# Designing a nanobody against a mixed greasy and basic surface on a VapC ribonuclease

The target is Ribonuclease VapC from unclassified Betaproteobacteria, and the sequence below may be only one domain of it. VapC proteins are best known as the toxin halves of bacterial toxin-antitoxin pairs.

Target sequence: MLVDTGPLVALFHARDRHHEAAKAILQSNPAALVSTWPVITEACHFLGQAGKRALLAFIRRGGLRLEGLTVDDVPQIDELLVRYEKMDFADATLVLAAEKTGISEIFTVDRRDFETHRTRSGRRFRLLLA

The chemical problem is a site with two characters. Leu11, Phe12, Leu26, Ala57 and Phe58 offer greasy surface, while Lys23, Arg53 and Arg61 bring positive charge right beside it. A binder has to cover the first without leaving the second unanswered.

The binder is a nanobody, numbered sequentially along the chain shown.

Starting nanobody: QVQLQESGGGLVQAGGSLRLSCAASGSLLRLFPVGWYRQAPGKEREQVAGIDLVDDTTYADSVKGRFTISRDNDTVYLQMNSLKPEDTAVYYCAAAFPFGEFSEDDLDYWGQGTQVTVSS

In silico complex, binder last:
């Protein structure tokens, strides 16, 4: 499943309001976790140094795979930002990662951002909400 | 489900050594903070040692310099040297979902325990 900023902050910050709900989703959904570097950058903005180090160690240990970006991806990111006026860059990179991987499950704490988004073929995302 | 299994317990003379191992079904201890706990008869369970995702370690004062926690990807070890009769207890490994600190209240998975008996 693809993982958004909200669940990463919730998992690596024990006092986050969504912490226990995010843990429960992962414990009941043993799927491979995938995200993007822009999402990690956002999560690190909300984490203390211990949380950042734990998140990066989790990635290094194979707990979360990162789907990369290249310059060849820029046209599709631009198209997403035109299509979805309020989409931020990190969300655009997750939609792009969904296109590249064929993953349609997104783990998030905010239904609003991905509820209306579609793949190029018009497929909907299945949301796992913490 | 993650199930933890301890091994390496037994009977040893004072001053001796034992090495405990902790493994998980599904082989993913590398993704978890792991701790060793012990409980002697009639006493409360106490933390002995912990290792986090960045391999920072913690120890109870009673075992510092004698015990060493270490991790080899999917296996966590407790090397116990210079054992004393007061180290006699059931030893448990426990794992927490990833975050920066250990607390007994945050441990999600526990092993069934291994007996360590230190004779004088």
């Amino acid at each position: 499943m693809l993982v958004d900023t909200g669940p990463l902050v919730a998992l690596f910050h024990a006092r986050d309001r969504h912490h226990e709900a995010a843990k429960a989703i992962l414990q009941s959904n043993p799927a491979a976790l995938v995200s993007t570097w822009p999402v990690i950058t956002e999560a690190c903005h909300f984490l203390g140094q211990a949380g950042k180090r734990a998140l990066l160690a989790f990635i290094r240990r194979g707990g979360l795979r990162l789907e990369g970006l290249t310059v060849d991806d820029v046209p599709q990111i631009d198209e997403l930002l035109v299509r979805y006026e309020k989409m931020d860059f990190a969300d655009a990179t997750l939609v792009l990662a969904a296109e590249k991987t064929g993953i349609s499950e997104i783990f998030t704490v905010d239904r609003r951002d991905f509820e209306t988004h579609r793949t190029r073929s018009g497929r909907r995302f299945r949301l796992l909400l913490a | 489900q993650v199930q933890l299994q301890e091994s390496g317990g037994g009977l040893v003379q004072a001053g001796g050594s034992l090495r405990l191992s902790c493994a998980a079904s599904g082989s993913l201890l590398r993704l978890f903070p792991v701790g060793w706990y012990r409980q002697a008869p009639g006493k409360e369970r106490e933390q002995v040692a912990g290792i986090d995702l960045v391999d920072d370690t913690t120890y109870a004062d009673s075992v510092k310099g004698r015990f060493t926690i270490s991790r080899d990807n999917d296996t966590v070890y407790l090397q116990m040297n210079s054992l004393k009769p007061e180290d006699t207890a059931v030893y448990y490994c426990a794992a927490a979902f990833p975050f920066g600190e250990f607390s007994e209240d945050d441990l999600d998975y526990w092993g069934q325990g291994t007996q360590v008996t230190v004779s004088s």

In the starting model, Asp55, Asp56 and Asp108 of the binder formed salt bridges with the target's Arg61, Arg53 and Lys23 respectively. Leu31, Leu53, Phe97 and Pro98 covered greasier ground. Structures and binding effects alike were computed, not measured, so whether any of these designs really binds is unknown.

## 1. L31E and V54L

This candidate carried one mutation in CDR1 and one in CDR2, and it ranked lower than the starting design, which remained the current lead. Leu31 had lain against the target's Phe58, Arg61 and Gly63. Glu31 kept Phe58 and Gly63, and its side chain hydrogen-bonded to the backbone of Gly63, but it lost Arg61. Leu54 still covered the target's Arg53, as Val54 had. Elsewhere, the binder's Asp56 lost its salt bridge with Arg53. Losing that pairing of opposite charges may have outweighed the new hydrogen bond.

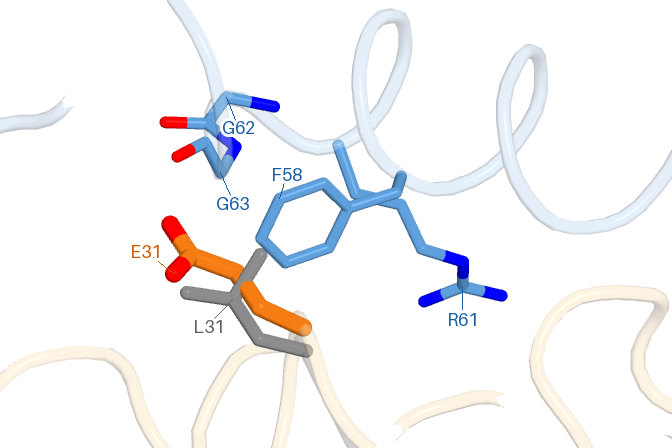
Close-up of L31E, with the old side chain in gray, the new one in orange, and the target's Phe58, Arg61, Gly62 and Gly63 in blue. These views use one predicted model apiece and draw its polar contacts as dashes; only those that persist from model to model count as bonds in the text.

## 2. D108L and Y109W

Both mutations sat in CDR3, and the pair was predicted to bind more tightly than the starting design, so both were carried forward in a new current lead. Asp108 had formed a salt bridge with the target's Lys23. Leu108 instead rested against Lys23, Leu26 and Gln27, and its backbone hydrogen-bonded to Gln27. Tyr109 had hydrogen-bonded to Gln27; Trp109 covered Gln27 and Pro30. The whole modelled pose shifted, and Asp56 lost its salt bridge with Arg53 here too. A plausible reason for the gain is that larger nonpolar surfaces suited the ground around Leu26 and Pro30, though the two mutations cannot be separated.

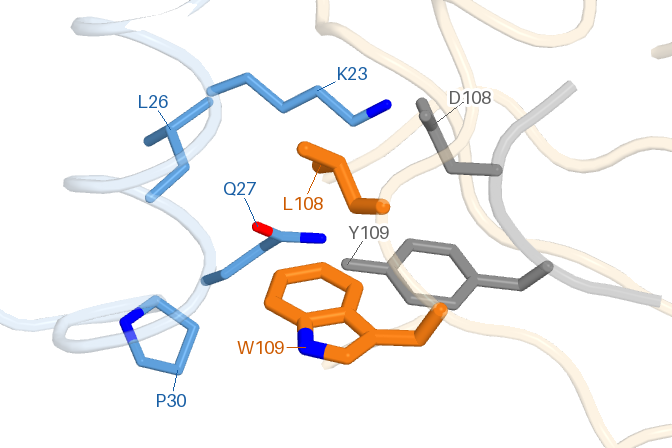
Close-up of D108L and Y109W, with the target's Lys23, Leu26, Gln27 and Pro30.

## 3. L31E and E101W

With L31E in CDR1 and E101W in CDR3, this candidate scored below the current lead, which was kept. Glu31 stayed beside the target's Gly62 and Gly63 but lost the contact Leu31 had made with Arg61. Position 101 had no steady target contact before, and Trp101 found none either. The binder's Asp106 gained a salt bridge with Lys23, while Phe32 lost Leu26 and Val54 lost Arg53. A large aromatic side chain with no target surface to cover probably added little, but the contacts do not fully account for the drop.

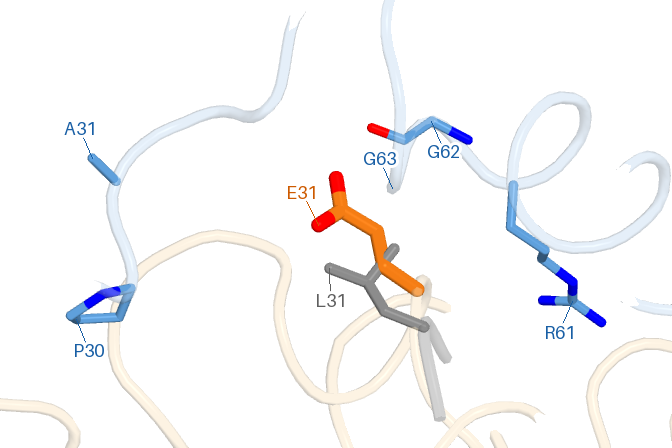
Close-up of L31E, with the target's Pro30, Ala31, Arg61, Gly62 and Gly63.

## 4. L31E and V54L

This was the pair from the first candidate, now placed on the lead carrying Leu108 and Trp109. Predicted affinity rose, and both mutations were carried forward. Glu31 again kept Gly62 and Gly63 of the target but not Arg61, and Leu54 covered Arg53 as Val54 had. Leu53 gained contact with Arg61, while Phe32 and Pro98 lost Leu26, and Phe99 lost His13. That balance does not clearly explain the gain. One difference from the first attempt is that the salt bridge between Asp56 and Arg53 was already absent, so there was none to lose. The same mutations can evidently fare differently in a different background.

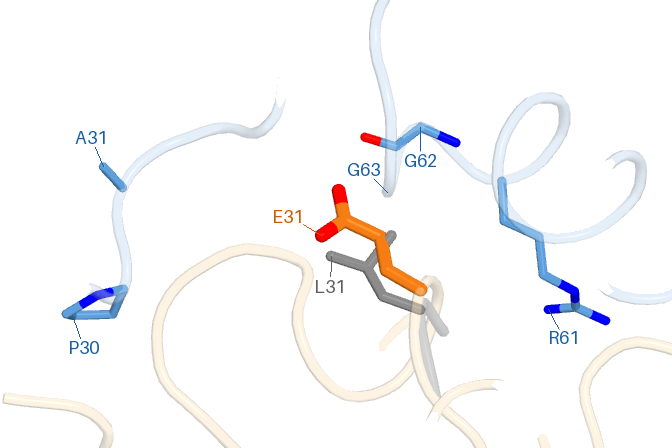
Close-up of L31E on the later background, with the target's Pro30, Ala31, Arg61, Gly62 and Gly63.

## 5. F97S, F99G and E101W

All three mutations fell in CDR3, and together they were expected to enhance affinity over the current lead, so all were carried forward. Phe97 had touched the target's Leu11, His19, Ala22 and Lys23; Ser97 kept only Lys23. Phe99 had covered Phe12, Ala14, Ala50, Gly51 and Ala54, whereas Gly99 made only faint contact with Leu11, Phe12 and Ala54. Trp101, idle when tried earlier, now lay against Phe12, His13, Ala14 and His19. Asp106 also gained a salt bridge with Lys23, and Trp109 a side-chain hydrogen bond to the backbone of Gln27. Perhaps removing two bulky phenylalanines made room for the tryptophan, but no candidate tested the three changes singly.

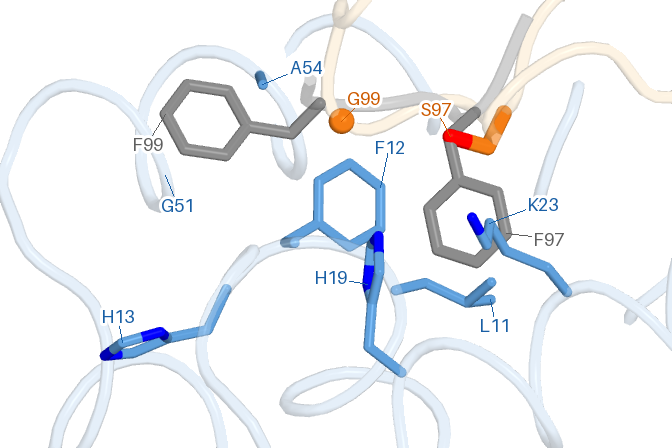
Close-up of F99G and F97S, with the target's Leu11, Phe12, His13, His19, Lys23, Gly51 and Ala54.

## 6. D106S and W109S

This candidate put serine at two CDR3 positions and was predicted to bind far more weakly, so the current lead stood. Asp106 had hydrogen-bonded to the target's His19 and formed a salt bridge with Lys23; Ser106 kept only the hydrogen bond. Trp109 had covered Gln27 and bonded to its backbone, while Ser109 had no steady target contact. Ser97 also lost Lys23. Serine has neither aspartate's charge nor tryptophan's broad surface, which likely explains much of the fall, though not how it divides between the two positions.

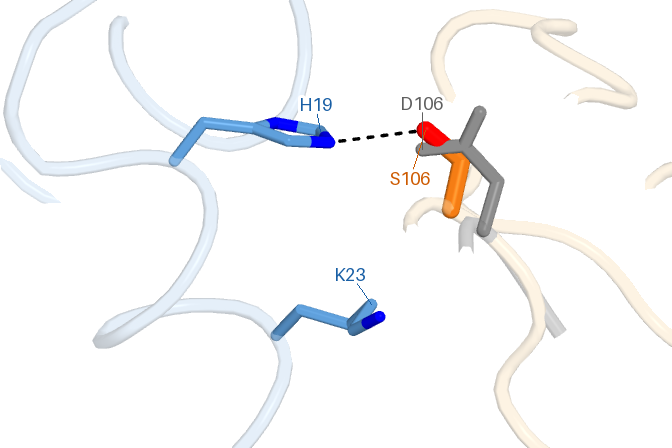
Close-up of D106S, with the target's His19 and Lys23.

## 7. L53E and L108F

Combining a CDR2 mutation with a CDR3 one, this candidate ranked much lower than the current lead, which was unchanged. Leu53 had lain against the target's Ala57, Phe58 and Arg61. Glu53 kept Ala57 and the backbone hydrogen bond to Arg61, but lost its contact with Phe58 and formed no salt bridge with Arg61. Phe108 preserved what Leu108 had and added Gln27. Trp101 lost Phe12, His13 and Ala14. A charged side chain is a poor match for greasy Ala57 and Phe58, which makes L53E a reasonable suspect, but not a proven one.

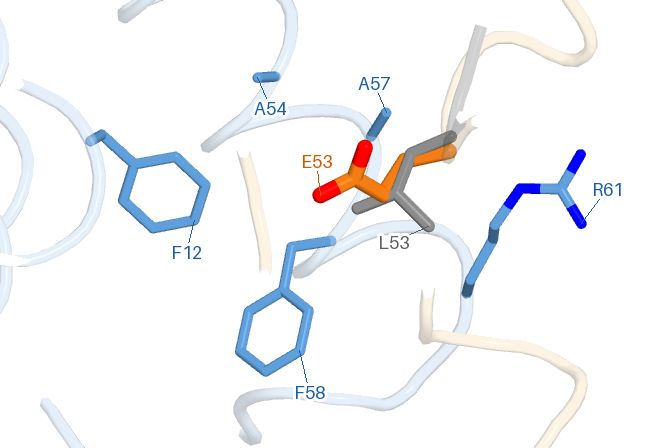
Close-up of L53E, with the target's Phe12, Ala54, Ala57, Phe58 and Arg61.

## 8. E31G, L53Q and S97N

One mutation in each CDR made up this candidate, and its predicted affinity fell, leaving the current lead in place. Gly31 made only faint contact where Glu31 had rested on the target's Gly62 and Gly63. Gln53 gained a side-chain hydrogen bond to the backbone of Ala54, but lost Arg61, including the backbone hydrogen bond there. Asn97 kept Lys23 and added a hydrogen bond to the backbone of Leu11. Leu54 lost Arg53, and Trp101 lost Phe12. The new polar bonds apparently did not repay the lost contacts, perhaps because glutamine suits this greasy patch less well than leucine.

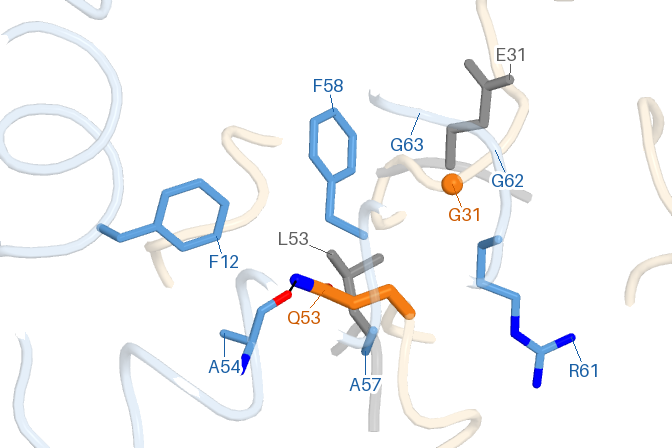
Close-up of L53Q and E31G, with the target's Phe12, Ala54, Ala57, Phe58, Arg61, Gly62 and Gly63.

## 9. F32I and L54I

These two mutations, in CDR1 and CDR2, were expected to reduce affinity by a wide margin, and the current lead was retained. Phe32 had lain firmly against the target's Phe58; Ile32 only grazed it. Leu54 had covered Arg53, and Ile54 made just slight contact with Arg53 and Ala57. Trp101, far along in CDR3, lost Phe12, His13 and His19. Isoleucine lacks the flat aromatic face of phenylalanine, which may explain the weaker contact with Phe58. The share owed to L54I is unknown.

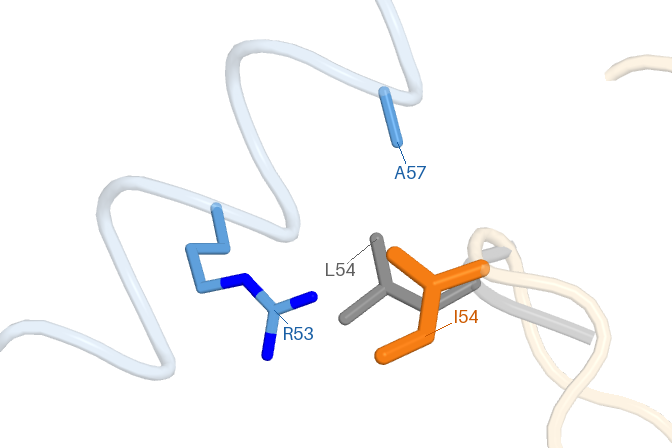
Close-up of L54I, with the target's Arg53 and Ala57.

## 10. G99V and D105E

Here two CDR3 positions changed, and the candidate scored far below the current lead, which stayed put. Gly99 had sat lightly near the target's Leu11, Phe12 and Ala54, and the backbone of Asp105 had hydrogen-bonded to Lys23. The model could not place the mutated nanobody reliably on the target, so there are no trustworthy new contacts to compare. Valine is bulkier than glycine and may not have been tolerated at position 99, but D105E could also have contributed.

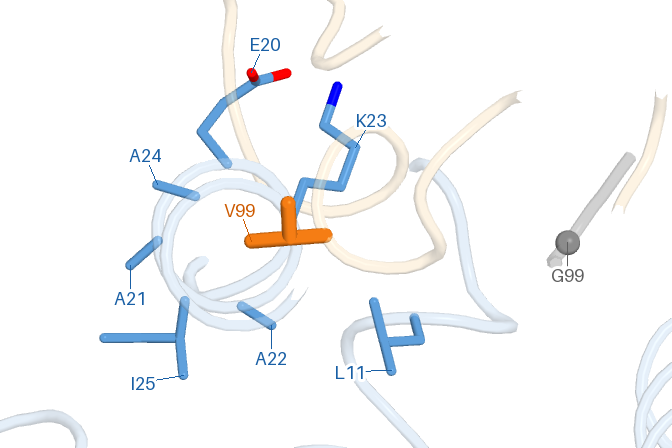
Close-up of G99V, with the variant laid onto the earlier design's pose and the target's Leu11, Glu20, Ala21, Ala22, Lys23, Ala24 and Ile25 drawn.

## 11. R30D, W101L and D105Y

This candidate changed one CDR1 position and two in CDR3, and it was predicted to bind more weakly than the current lead, which was not replaced. Arg30 had hydrogen-bonded to the target's Arg61 through its own backbone and to the backbone of Arg61 through its side chain. Asp30 kept the first and formed a salt bridge with Arg61. Leu101 lost every steady contact Trp101 had made with Phe12, His13, Ala14 and His19. Tyr105 kept the backbone hydrogen bond to Lys23, but Asp106 lost its salt bridge there. The smaller leucine probably could not reach the surface tryptophan had covered, and the new charge pair did not make up the difference.

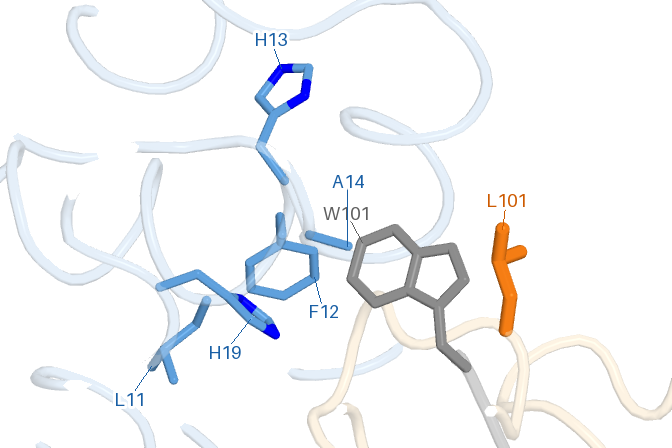
Close-up of W101L, with the target's Leu11, Phe12, His13, Ala14 and His19.

## 12. L53W and G99Y

Larger aromatic side chains entered CDR2 and CDR3 in this candidate, and predicted affinity dropped steeply, so the current lead held. Trp53 touched the target's Ala54 and Ala57 and kept the backbone hydrogen bond to Arg61, but lost the contact with Phe58 that Leu53 had made. Tyr99 covered Phe12, Ala50 and Ala54, more than Gly99 had. Meanwhile Leu54 lost Arg53, and Trp101 lost Phe12 and His13. The added bulk may have displaced neighbors that were already well placed.

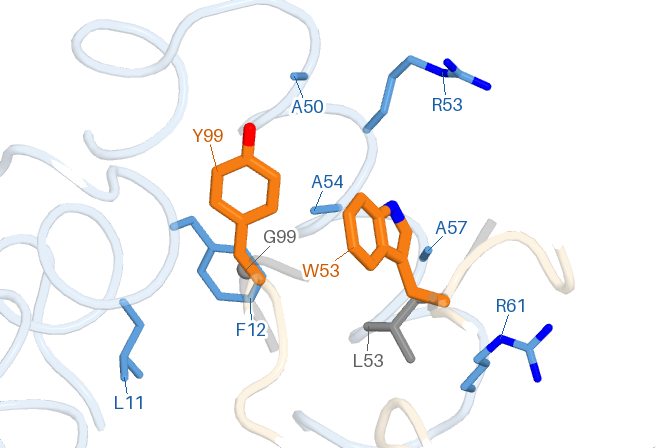
Close-up of L53W and G99Y, with the target's Leu11, Phe12, Ala50, Arg53, Ala54, Ala57 and Arg61.

## 13. P98Y and W101V

With both mutations in CDR3, this candidate ranked far lower than the current lead, which remained. Pro98 had lain against the target's Phe12, Leu26 and Phe58. Tyr98 turned to Ala14 and His19 instead, hydrogen-bonding to His19. Val101 had no steady contact in place of tryptophan's cover over Phe12, His13, Ala14 and His19. The likeliest reading is that too much nonpolar contact, above all with Phe12, was given up for one polar bond.

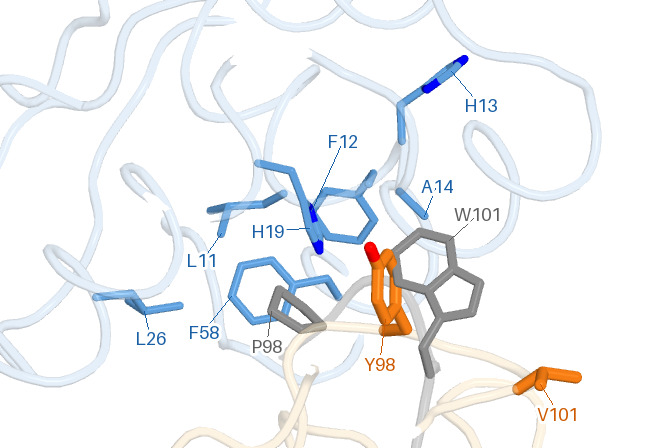
Close-up of P98Y and W101V, with the target's Leu11, Phe12, His13, Ala14, His19, Leu26 and Phe58.

## 14. G99V and L108F

This candidate paired two CDR3 mutations and was predicted to bind much more weakly, leaving the current lead as it was. Leu108 had rested on the target's Lys23 and Leu26, with a backbone hydrogen bond to Gln27, and Gly99 had made its usual light contact. Once more the model gave no reliable placement, so the contacts cannot explain the result. Phe108 had kept its contacts in an earlier candidate, whereas G99V had already coincided with a lost pose, so valine's extra bulk is the likelier problem.

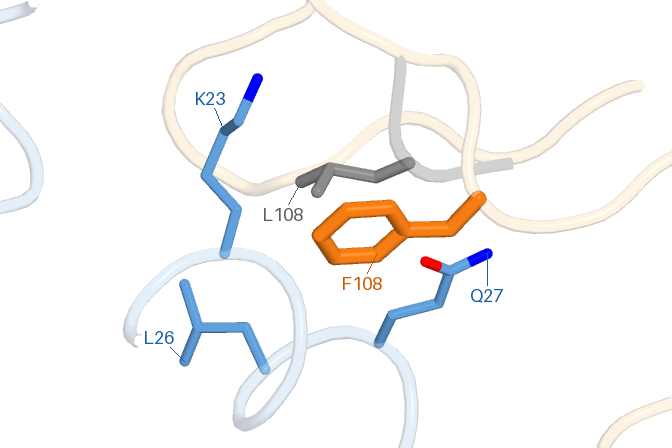
Close-up of L108F, with the target's Lys23, Leu26 and Gln27.

## 15. R30Q and W109V

Joining a CDR1 mutation to a CDR3 one, this candidate fell far below the current lead in predicted affinity and was not adopted. Gln30 kept the backbone hydrogen bond to the target's Arg61 but lost the side-chain one to that residue's backbone. Val109 had no steady contact, where Trp109 had covered Gln27 and bonded to its backbone. Leu108 lost both Lys23 and its backbone hydrogen bond to Gln27. Valine is much smaller than tryptophan and cannot hydrogen-bond through its side chain, which fits the losses at Gln27.

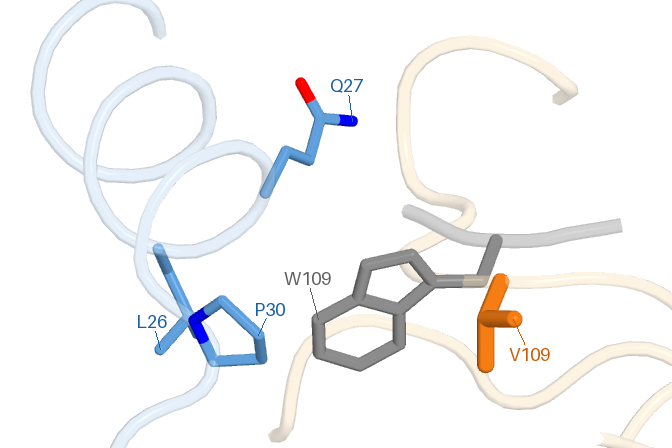
Close-up of W109V, with the target's Leu26, Gln27 and Pro30.

## The overall best

The best design was the lead established by the fifth candidate. It carried L31E, V54L, F97S, F99G, E101W, D108L and Y109W, and was predicted to bind far more tightly than the starting nanobody.

Final nanobody: QVQLQESGGGLVQAGGSLRLSCAASGSLLREFPVGWYRQAPGKEREQVAGIDLLDDTTYADSVKGRFTISRDNDTVYLQMNSLKPEDTAVYYCAAASPGGWFSEDDLLWWGQGTQVTVSS

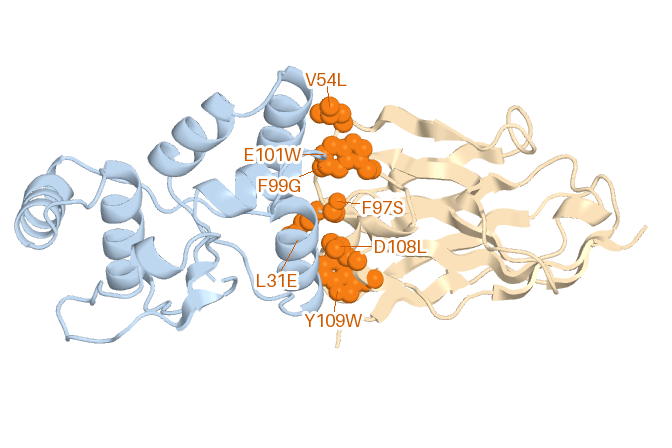
The whole final complex, with the target in pale blue, the binder in pale orange, and the side chains that differ from the start as orange spheres.

## What this target wants from a binder

The predictions favor a CDR3 that does most of the work. Tryptophan at 109 suited the target's Gln27, and both smaller replacements coincided with large losses. Tryptophan at 101 suited Phe12, His13, Ala14 and His19, but only once positions 97 and 99 were small. Glycine looks safest at 99, since valine and tyrosine both accompanied steep drops. Aspartate at 106 answers Lys23 and His19, leucine at 108 covers Lys23 and Leu26, and proline at 98 keeps to the greasy ground.

In CDR2, a medium-sized nonpolar side chain fits best at 53, where leucine outdid candidates with glutamate, glutamine or tryptophan. Leucine at 54 covers Arg53. In CDR1, phenylalanine at 32 meets Phe58, and arginine at 30 holds Arg61. Glutamate at 31 is favored only in the later background.

What to avoid is charge against the greasy patch, bulk at 99, and small side chains where tryptophan does the covering. Most of these mutations were tested in company, so each position's own share remains uncertain.